Student: The target is a Tat (twin-arginine translocation) pathway signal sequence protein from Natronoarchaeum philippinense, possibly just one domain of it: MNRRQLLGSAAAAAGSGLAGCSLIKPSGDVALKVINYRDRELPVTTTISKGDETVFSQSHTLAANSDGLSENVTEHALVDVTKGTTFDVLVSVDGDPESLGSYTVSCIGSNETQAAIFVNLFERSIRVAQNEC

The starting design is an 87-residue minibinder: HVIKEIMEVIEDMSIEIFQIIVNILVKAQEGKEATLKYIEKKEKEVSPEIARMLKKIRKILKKSKSEREFLRKLLKFLKEYKKELQQ

Folding the sequences together gives this model.
């Protein structure tokens, strides 16, 4: 991922007399990792909203969890997100909403760890987490 | 798969504990020092009960010779901790 490596361009803009502080705000991409712990195939839709606006939606069928974890990784589910931004994450299984949570992403601006949202589909629950920095 | 078993143990713990353990697992893949740094920072930010849990996990990490050994001991600890919460 190279978007965070635009600092040279932002520094040049700051030297040109624009309000450069706003052009240098840390931003980055957020990955989405959806993990199936159940022993059957799951058709899952993950919908991420900022306020009332849907900013990401993806449907996929996760393979049954056999000897390992079945997961889907979307590396750039959210693009150019500012640290501290809050999203709503809606998880639907078989077309039925089963989990809704509000999450604030904290790893944006960390050059060593990509921000990620983890959706964990357990047998009787859905738990959403995020990596922290 | 020890990580799968850990995730299943913490599934029904508080959201705060679940989030913390997920991050310990993420940091463990980065190395022992990254994991220690995360735990030590988090000990200062949480309730005394959660801080006591974290201190025990930190001791396990310091004594462990490998990531695999740490994860197996962490799983055993979390199973025992969960039993205490249910009393």
């Amino acid at each position: 991922m190279n978007r965070r490596q635009l600092l040279g361009s932002a520094a040049a803009a700051a030297g040109s007399g624009l309000a450069g502080c706003s052009l240098i705000k840390p931003s980055g991409d957020v990955a989405l990792k959806v993990i199936n712990y159940r022993d059957r195939e799951l058709p899952v839709t993950t919908t991420i909203s900022k306020g009332d606006e849907t900013v990401f939606s993806q449907s996929h069928t996760l393979a049954a969890n056999s000897d390992g974890l079945s997961e889907n990784v979307t590396e750039h589910a959210l693009v150019d997100v500012t640290k501290g931004t809050t999203f709503d994450v809606l998880v639907s299984v078989d077309g039925d909403p089963e989990s809704l949570g509000s999450y604030t992403v904290s790893c944006i601006g960390s050059n060593e760890t990509q921000a990620a949202i983890f959706v964990n589909l357990f047998e009787r629950s859905i738990r959403v987490a995020q990596n922290e920095c | 798969h020890v990580i799968k078993e850990i995730m299943e143990v913490i599934e029904d713990m508080s959201i705060e504990i679940f989030q913390i353990i997920v991050n310990i697992l993420v940091k463990a893949q980065e190395g022992k020092e990254a994991t220690l740094k995360y735990i030590e920072k988090k000990e200062k930010e949480v309730s005394p009960e959660i801080a006591r849990m974290l201190k025990k996990i930190r001791k396990i990490l310091k004594k462990s010779k490998s990531e695999r050994e740490f994860l197996r001991k962490l799983l055993k600890f979390l199973k025992e901790y969960k039993k205490e919460l249910q009393q």

How does it sit?

Tutor: Its first two helices lie against the target's strand residues Phe118, Phe122, Arg127 and Ala129 and the neighbouring loops, while its third reaches the target's Glu132. Every structure and outcome here is a computational prediction, and none comes from an assay.

Student: Does replacing the binder's asparagine 23 with lysine make a stronger or weaker candidate?

Tutor: Far weaker, by prediction. Asn23, in helix 2, hydrogen-bonds to the backbone of the target's Gln130 and Glu132. A long, charged lysine probably cannot reproduce that short amide's geometry, and no reliable pose emerges.

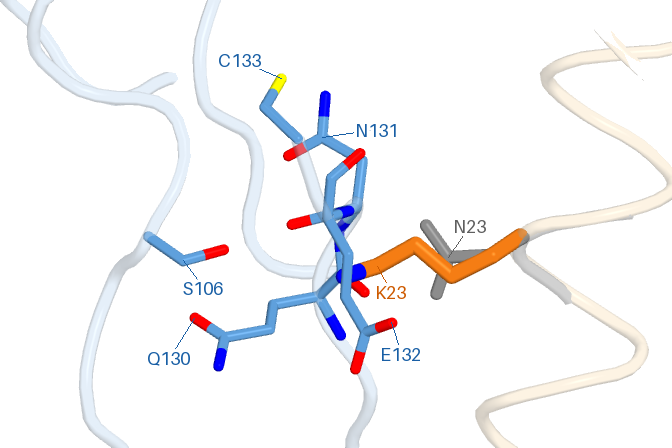
Asparagine 23 to lysine, overlaid on the earlier pose near the target's Gln130 and Glu132, with the old side chain gray, the new one orange and target residues blue. Here and below, any dashes link polar atoms that lie close in one sampled model; the discussion ignores those that don't recur across predictions.

Student: How does glutamate 11 to threonine rank against the running best?

Tutor: Far below it in predicted binding, with no dependable placement. Glu11, in helix 1, rests on the target's Phe122 and hydrogen-bonds to Ser125, with a backbone-mediated bond to Arg127. Threonine is probably too short to span them.

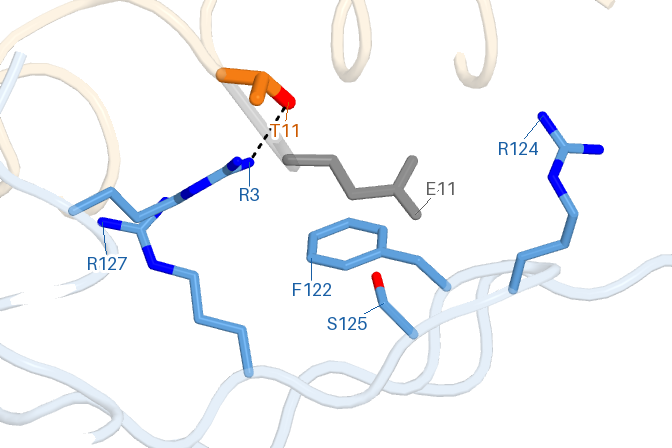
Glutamate 11 to threonine, with the target's Phe122, Ser125 and Arg127.

Student: Does binding get better or worse with methionine 7 to arginine?

Tutor: Much worse, most likely. Met7, in helix 1, nestles against the target's Tyr37 and Phe122. Arginine would push a charge into that aromatic patch, perhaps explaining why the variant finds no clear position.

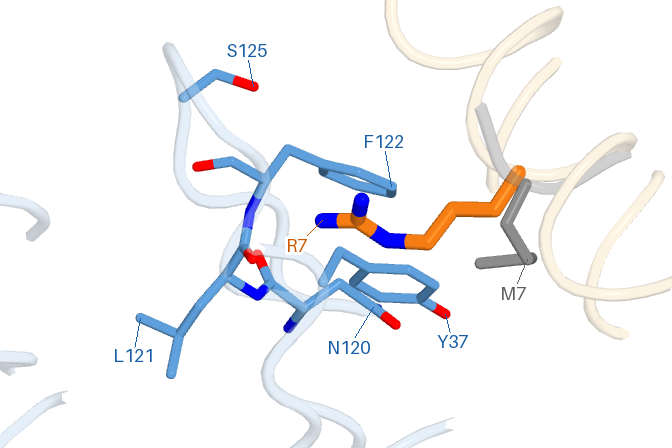
Methionine 7 to arginine, overlaid on the earlier pose near the target's Tyr37 and Phe122.

Student: Which way does glutamine 19 to phenylalanine shift affinity?

Tutor: Sharply downward, as computed. Gln19, in helix 2, hydrogen-bonds to the target's Glu132 and the backbone of Gln130. Phenylalanine's ring can make neither bond, and the docking becomes uncertain.

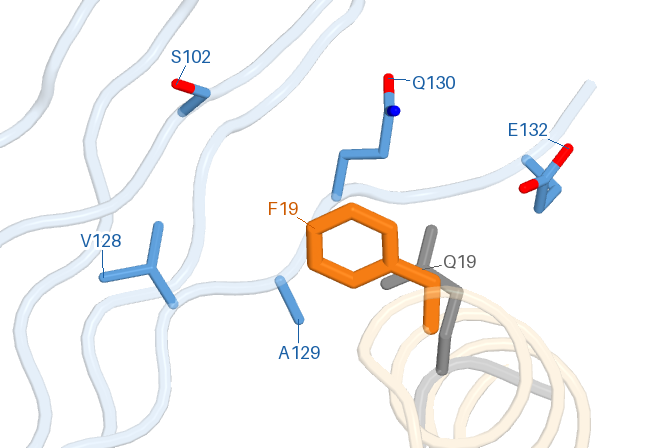
Glutamine 19 to phenylalanine, with the target's Ala129, Gln130 and Glu132.

Student: Is asparagine 23 to histidine an improvement?

Tutor: No, it is a large predicted step backward, without a trustworthy pose. Histidine can form hydrogen bonds, but its ring presumably fits the target's backbone at Gln130 and Glu132 poorly. Alongside lysine, this suggests that polarity alone is insufficient.

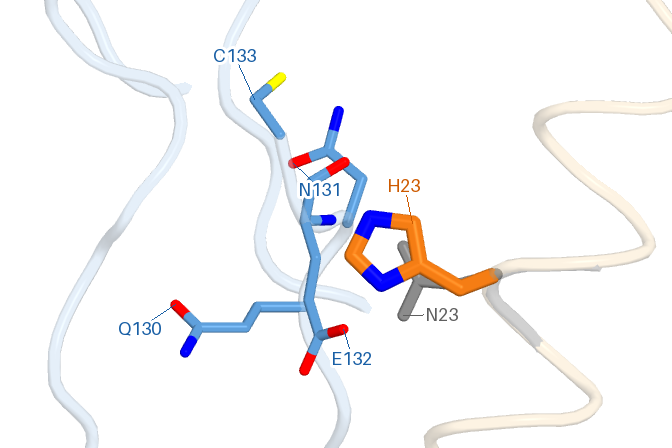
Asparagine 23 to histidine, overlaid on the earlier pose near the target's Gln130, Asn131 and Glu132.

Student: With serine 14 to glutamate, is the complex more or less stable?

Tutor: More stable in the model, so this becomes the running best. Both side chains, in the loop between helices 1 and 2, only graze the target's Arg127. Charge attraction may help, but the contacts do not explain the gain.

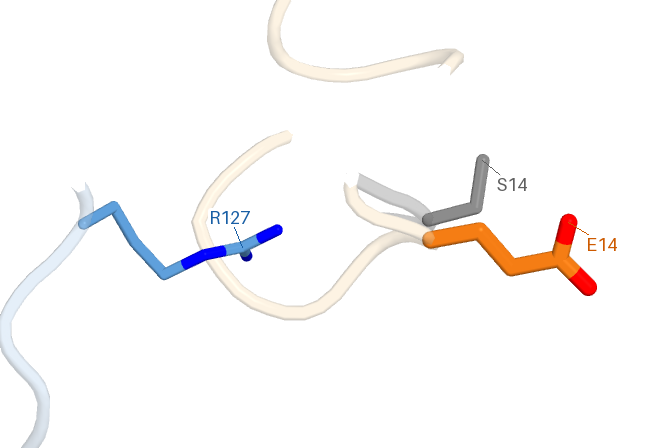
Serine 14 to glutamate, with the target's Arg127.

Student: Does valine 22 to alanine give a stronger or weaker candidate?

Tutor: Weaker, the prediction suggests. Val22, in helix 2, leans on the target's Phe118 and Ala129. Alanine keeps no consistent contact, and the binder's Phe18 loses touch with Ala129 too. The smaller side chain probably leaves this nonpolar patch underfilled.

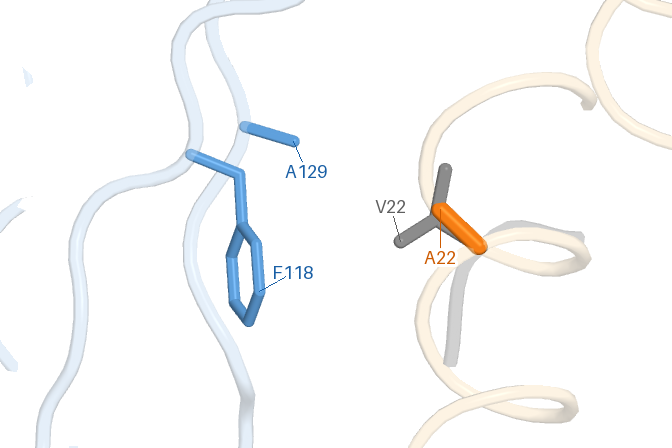
Valine 22 to alanine, with the target's Phe118 and Ala129.

Student: Where does phenylalanine 18 to asparagine rank?

Tutor: Far below the running best in modelled binding. Phe18, in helix 2, covers the target's Phe122, Arg127 and Ala129. A small polar amide likely cannot replace that broad ring, and no convincing complex forms.

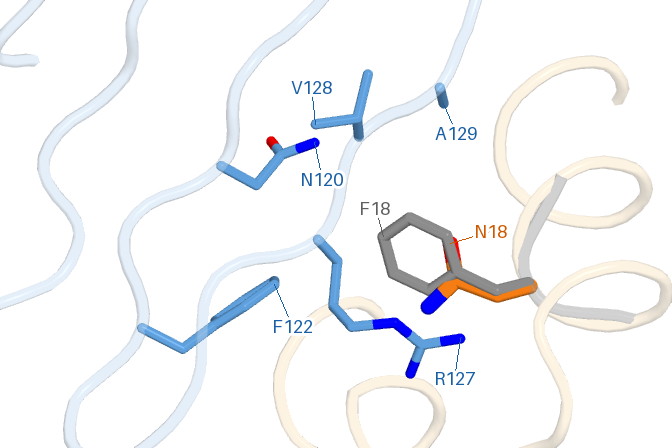
Phenylalanine 18 to asparagine, overlaid on the earlier pose near the target's Phe122, Arg127 and Ala129.

Student: Is binding better or worse with glutamine 19 to alanine?

Tutor: Much worse, we expect, with the pose unresolved. Gln19 lies along the target's Ala129, Gln130 and Glu132, bonding to the latter two. Since small alanine and bulky phenylalanine both fare badly, the missing amide is the likely cause.

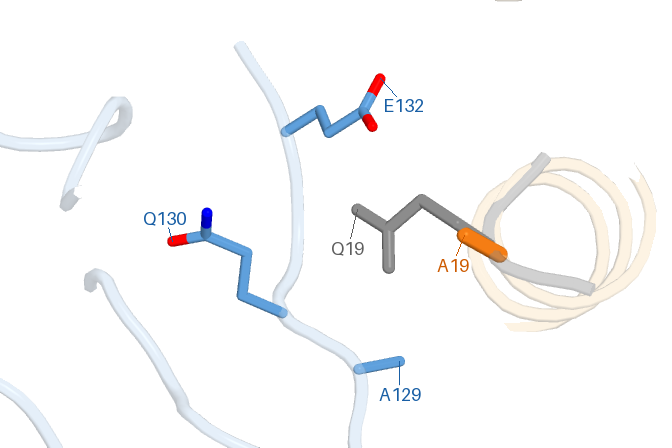
Glutamine 19 to alanine, with the target's Ala129, Gln130 and Glu132.

Student: Which way does affinity move with glutamate 11 to tyrosine?

Tutor: Steeply down, by prediction, leaving no reliable arrangement. Tyrosine has the reach threonine lacks, but its rigid, neutral ring probably cannot mimic glutamate's fit among the target's Phe122, Ser125 and Arg127.

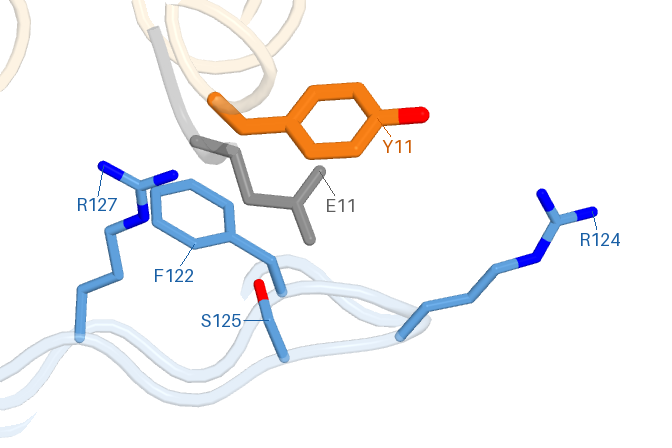
Glutamate 11 to tyrosine, with the target's Phe122, Ser125 and Arg127.

Student: Does methionine 7 to tyrosine improve on the running best?

Tutor: No, it is a major computed setback, with uncertain docking. Tyrosine is uncharged, so charge cannot explain both losses here. The target's Tyr37 and Phe122 seem to prefer methionine's slim, flexible, nonpolar chain.

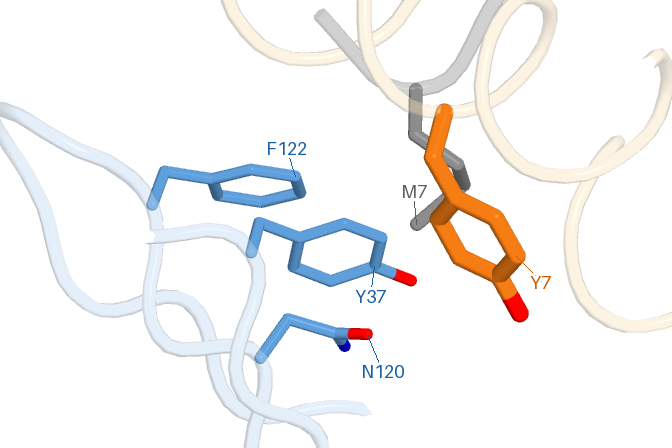
Methionine 7 to tyrosine, with the target's Tyr37, Asn120 and Phe122.

Student: Would lysine 42 to arginine make the complex more or less stable?

Tutor: More stable, as predicted, and it joins Glu14 in the running best. Both side chains reach from helix 3 to form a salt bridge with the target's Glu132. Arginine's flat guanidinium may pair better with the carboxylate, though the contact is unchanged.

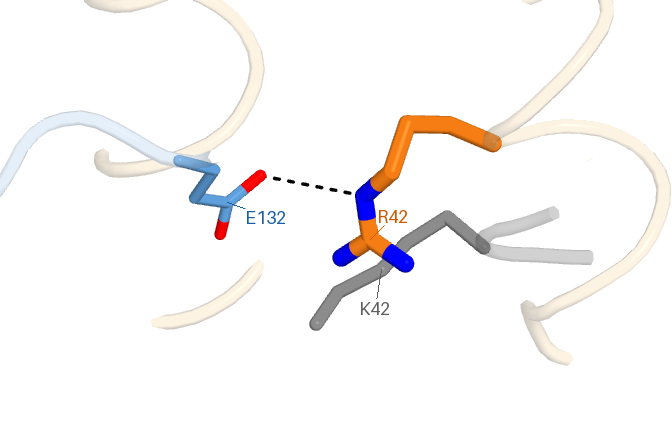
Lysine 42 to arginine, with the target's Glu132.

Student: Is the lysine 4 to histidine variant stronger or weaker?

Tutor: Far weaker in the model, with no settled position. In the running best, Lys4 in helix 1 lies on the target's Tyr37 and hydrogen-bonds to its backbone and to Asn65, with a backbone-mediated bond to Asp67. Shorter, mostly neutral histidine probably cannot bridge these loops.

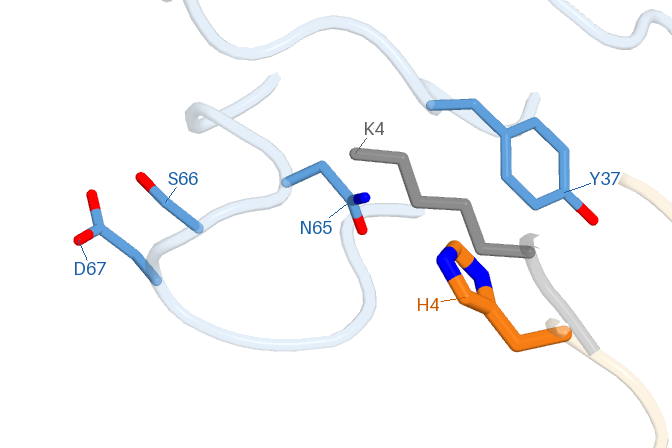
Lysine 4 to histidine, with the target's Tyr37, Asn65 and Asp67.

Student: How does phenylalanine 18 to glutamate rank?

Tutor: Far below the running best for predicted binding, and its placement is unclear. Glutamate might complement the target's Arg127, but like asparagine it gives up the ring covering Phe122 and Ala129. Nonpolar packing seems to matter more here.

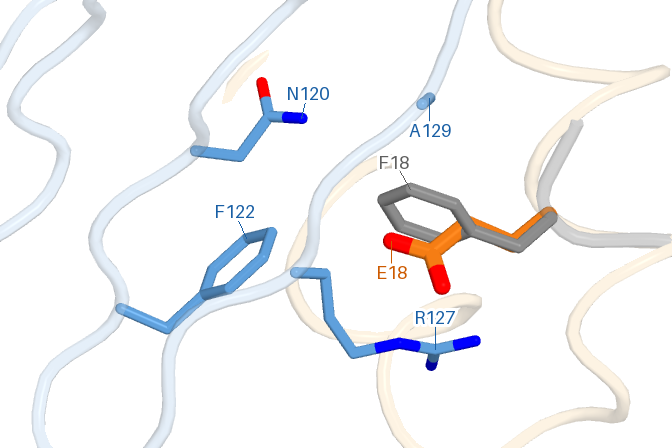
Phenylalanine 18 to glutamate, overlaid on the earlier pose near the target's Phe122, Arg127 and Ala129.

Student: With Arg42 now present, is binding better or worse with glutamate 11 to tyrosine?

Tutor: Most likely much worse again, with no credible pose. Glu11 still meets the target's Phe122, Ser125 and Arg127, and the gain in helix 3 apparently cannot compensate for disturbing that fit.

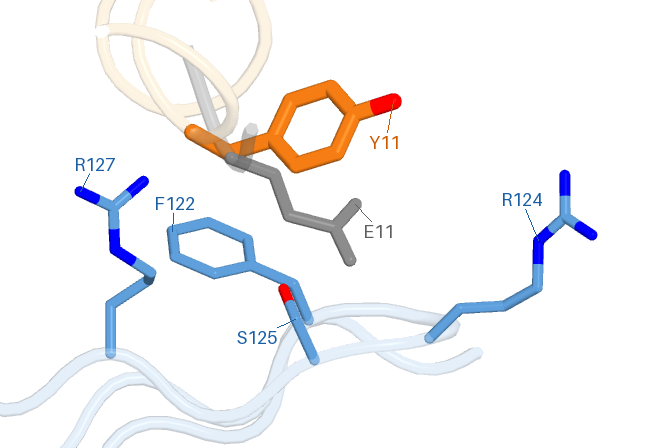
Glutamate 11 to tyrosine, beside the target's Phe122, Arg124, Ser125 and Arg127.

Student: In which direction does valine 26 to isoleucine shift affinity?

Tutor: Upward, by prediction, so it enters the running best. Val26, in helix 2, touches the target's Phe118. Isoleucine keeps that contact and also reaches Asn131, so its extra carbon plausibly fills spare room.

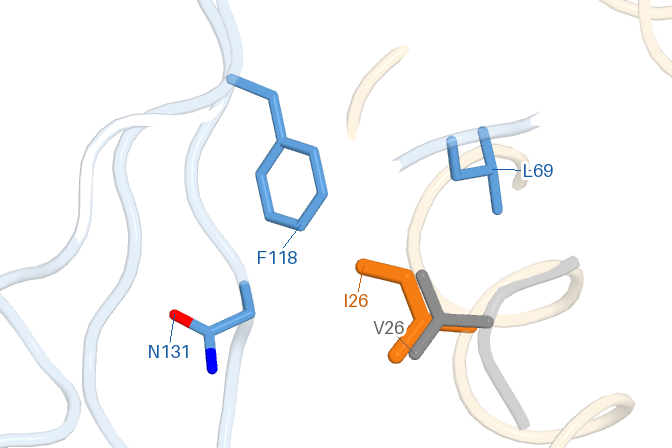
Valine 26 to isoleucine, with the target's Leu69, Phe118 and Asn131.

Student: Is isoleucine 10 to threonine an improvement?

Tutor: No, it is a large predicted step backward. Either residue, in helix 1, only brushes the target's Arg127. Yet the binder's Ile3 loses its contacts with the target's Asp67, Gly68 and Leu69, while Gln19 gains packing against Glu132. Threonine, more polar and less helix-friendly, may unsettle helix 1.

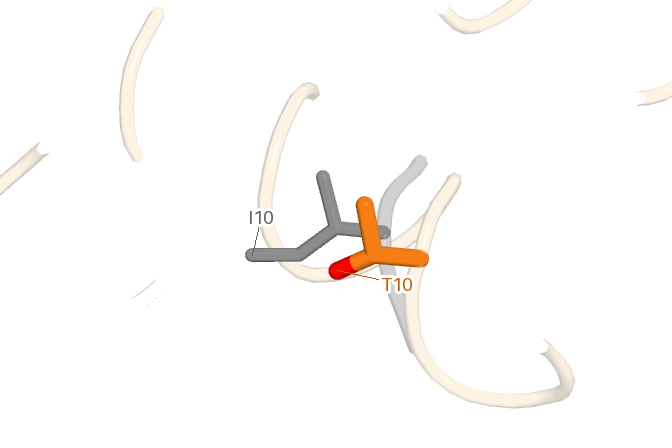
Isoleucine 10 to threonine, with no target residue close enough to be drawn.

Student: Which design is best overall?

Tutor: The one combining serine 14 to glutamate, lysine 42 to arginine and valine 26 to isoleucine. Its predicted binding is far better than the starting design's, and its interface is modelled with confidence: HVIKEIMEVIEDMEIEIFQIIVNILIKAQEGKEATLKYIEKREKEVSPEIARMLKKIRKILKKSKSEREFLRKLLKFLKEYKKELQQ

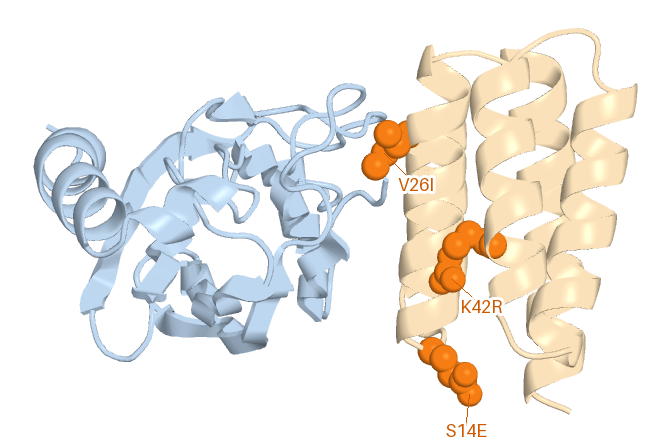
The final complex, with the target pale blue, the binder pale orange and the side chains that differ from the start as orange spheres.

Student: What does this target want from a binder?

Tutor: The predictions favor a nonpolar middle flanked by precisely placed polar groups. In the middle, the binder needs flexible Met7 against the target's Tyr37 and Phe122, aromatic Phe18 over Phe122 and Arg127, and branched Val22 and Ile26 over Ala129 and Phe118.

Around them, the binder's Lys4 offers a long reach to the target's Tyr37 and Asn65, and Glu11 a carboxylate near Ser125 and Arg127. Its Gln19 and Asn23 supply amides for the target's backbone, and Arg42 a positive partner for Glu132. Glu14 and Ile10 are also favored despite little direct contact.

The predictions argue against shrinking the nonpolar side chains or making them polar, putting a bulky ring at position 7, and swapping the fitted hydrogen-bonding residues for different shapes. The gains come from a charge added at the rim and from conservative replacements that preserve existing contacts.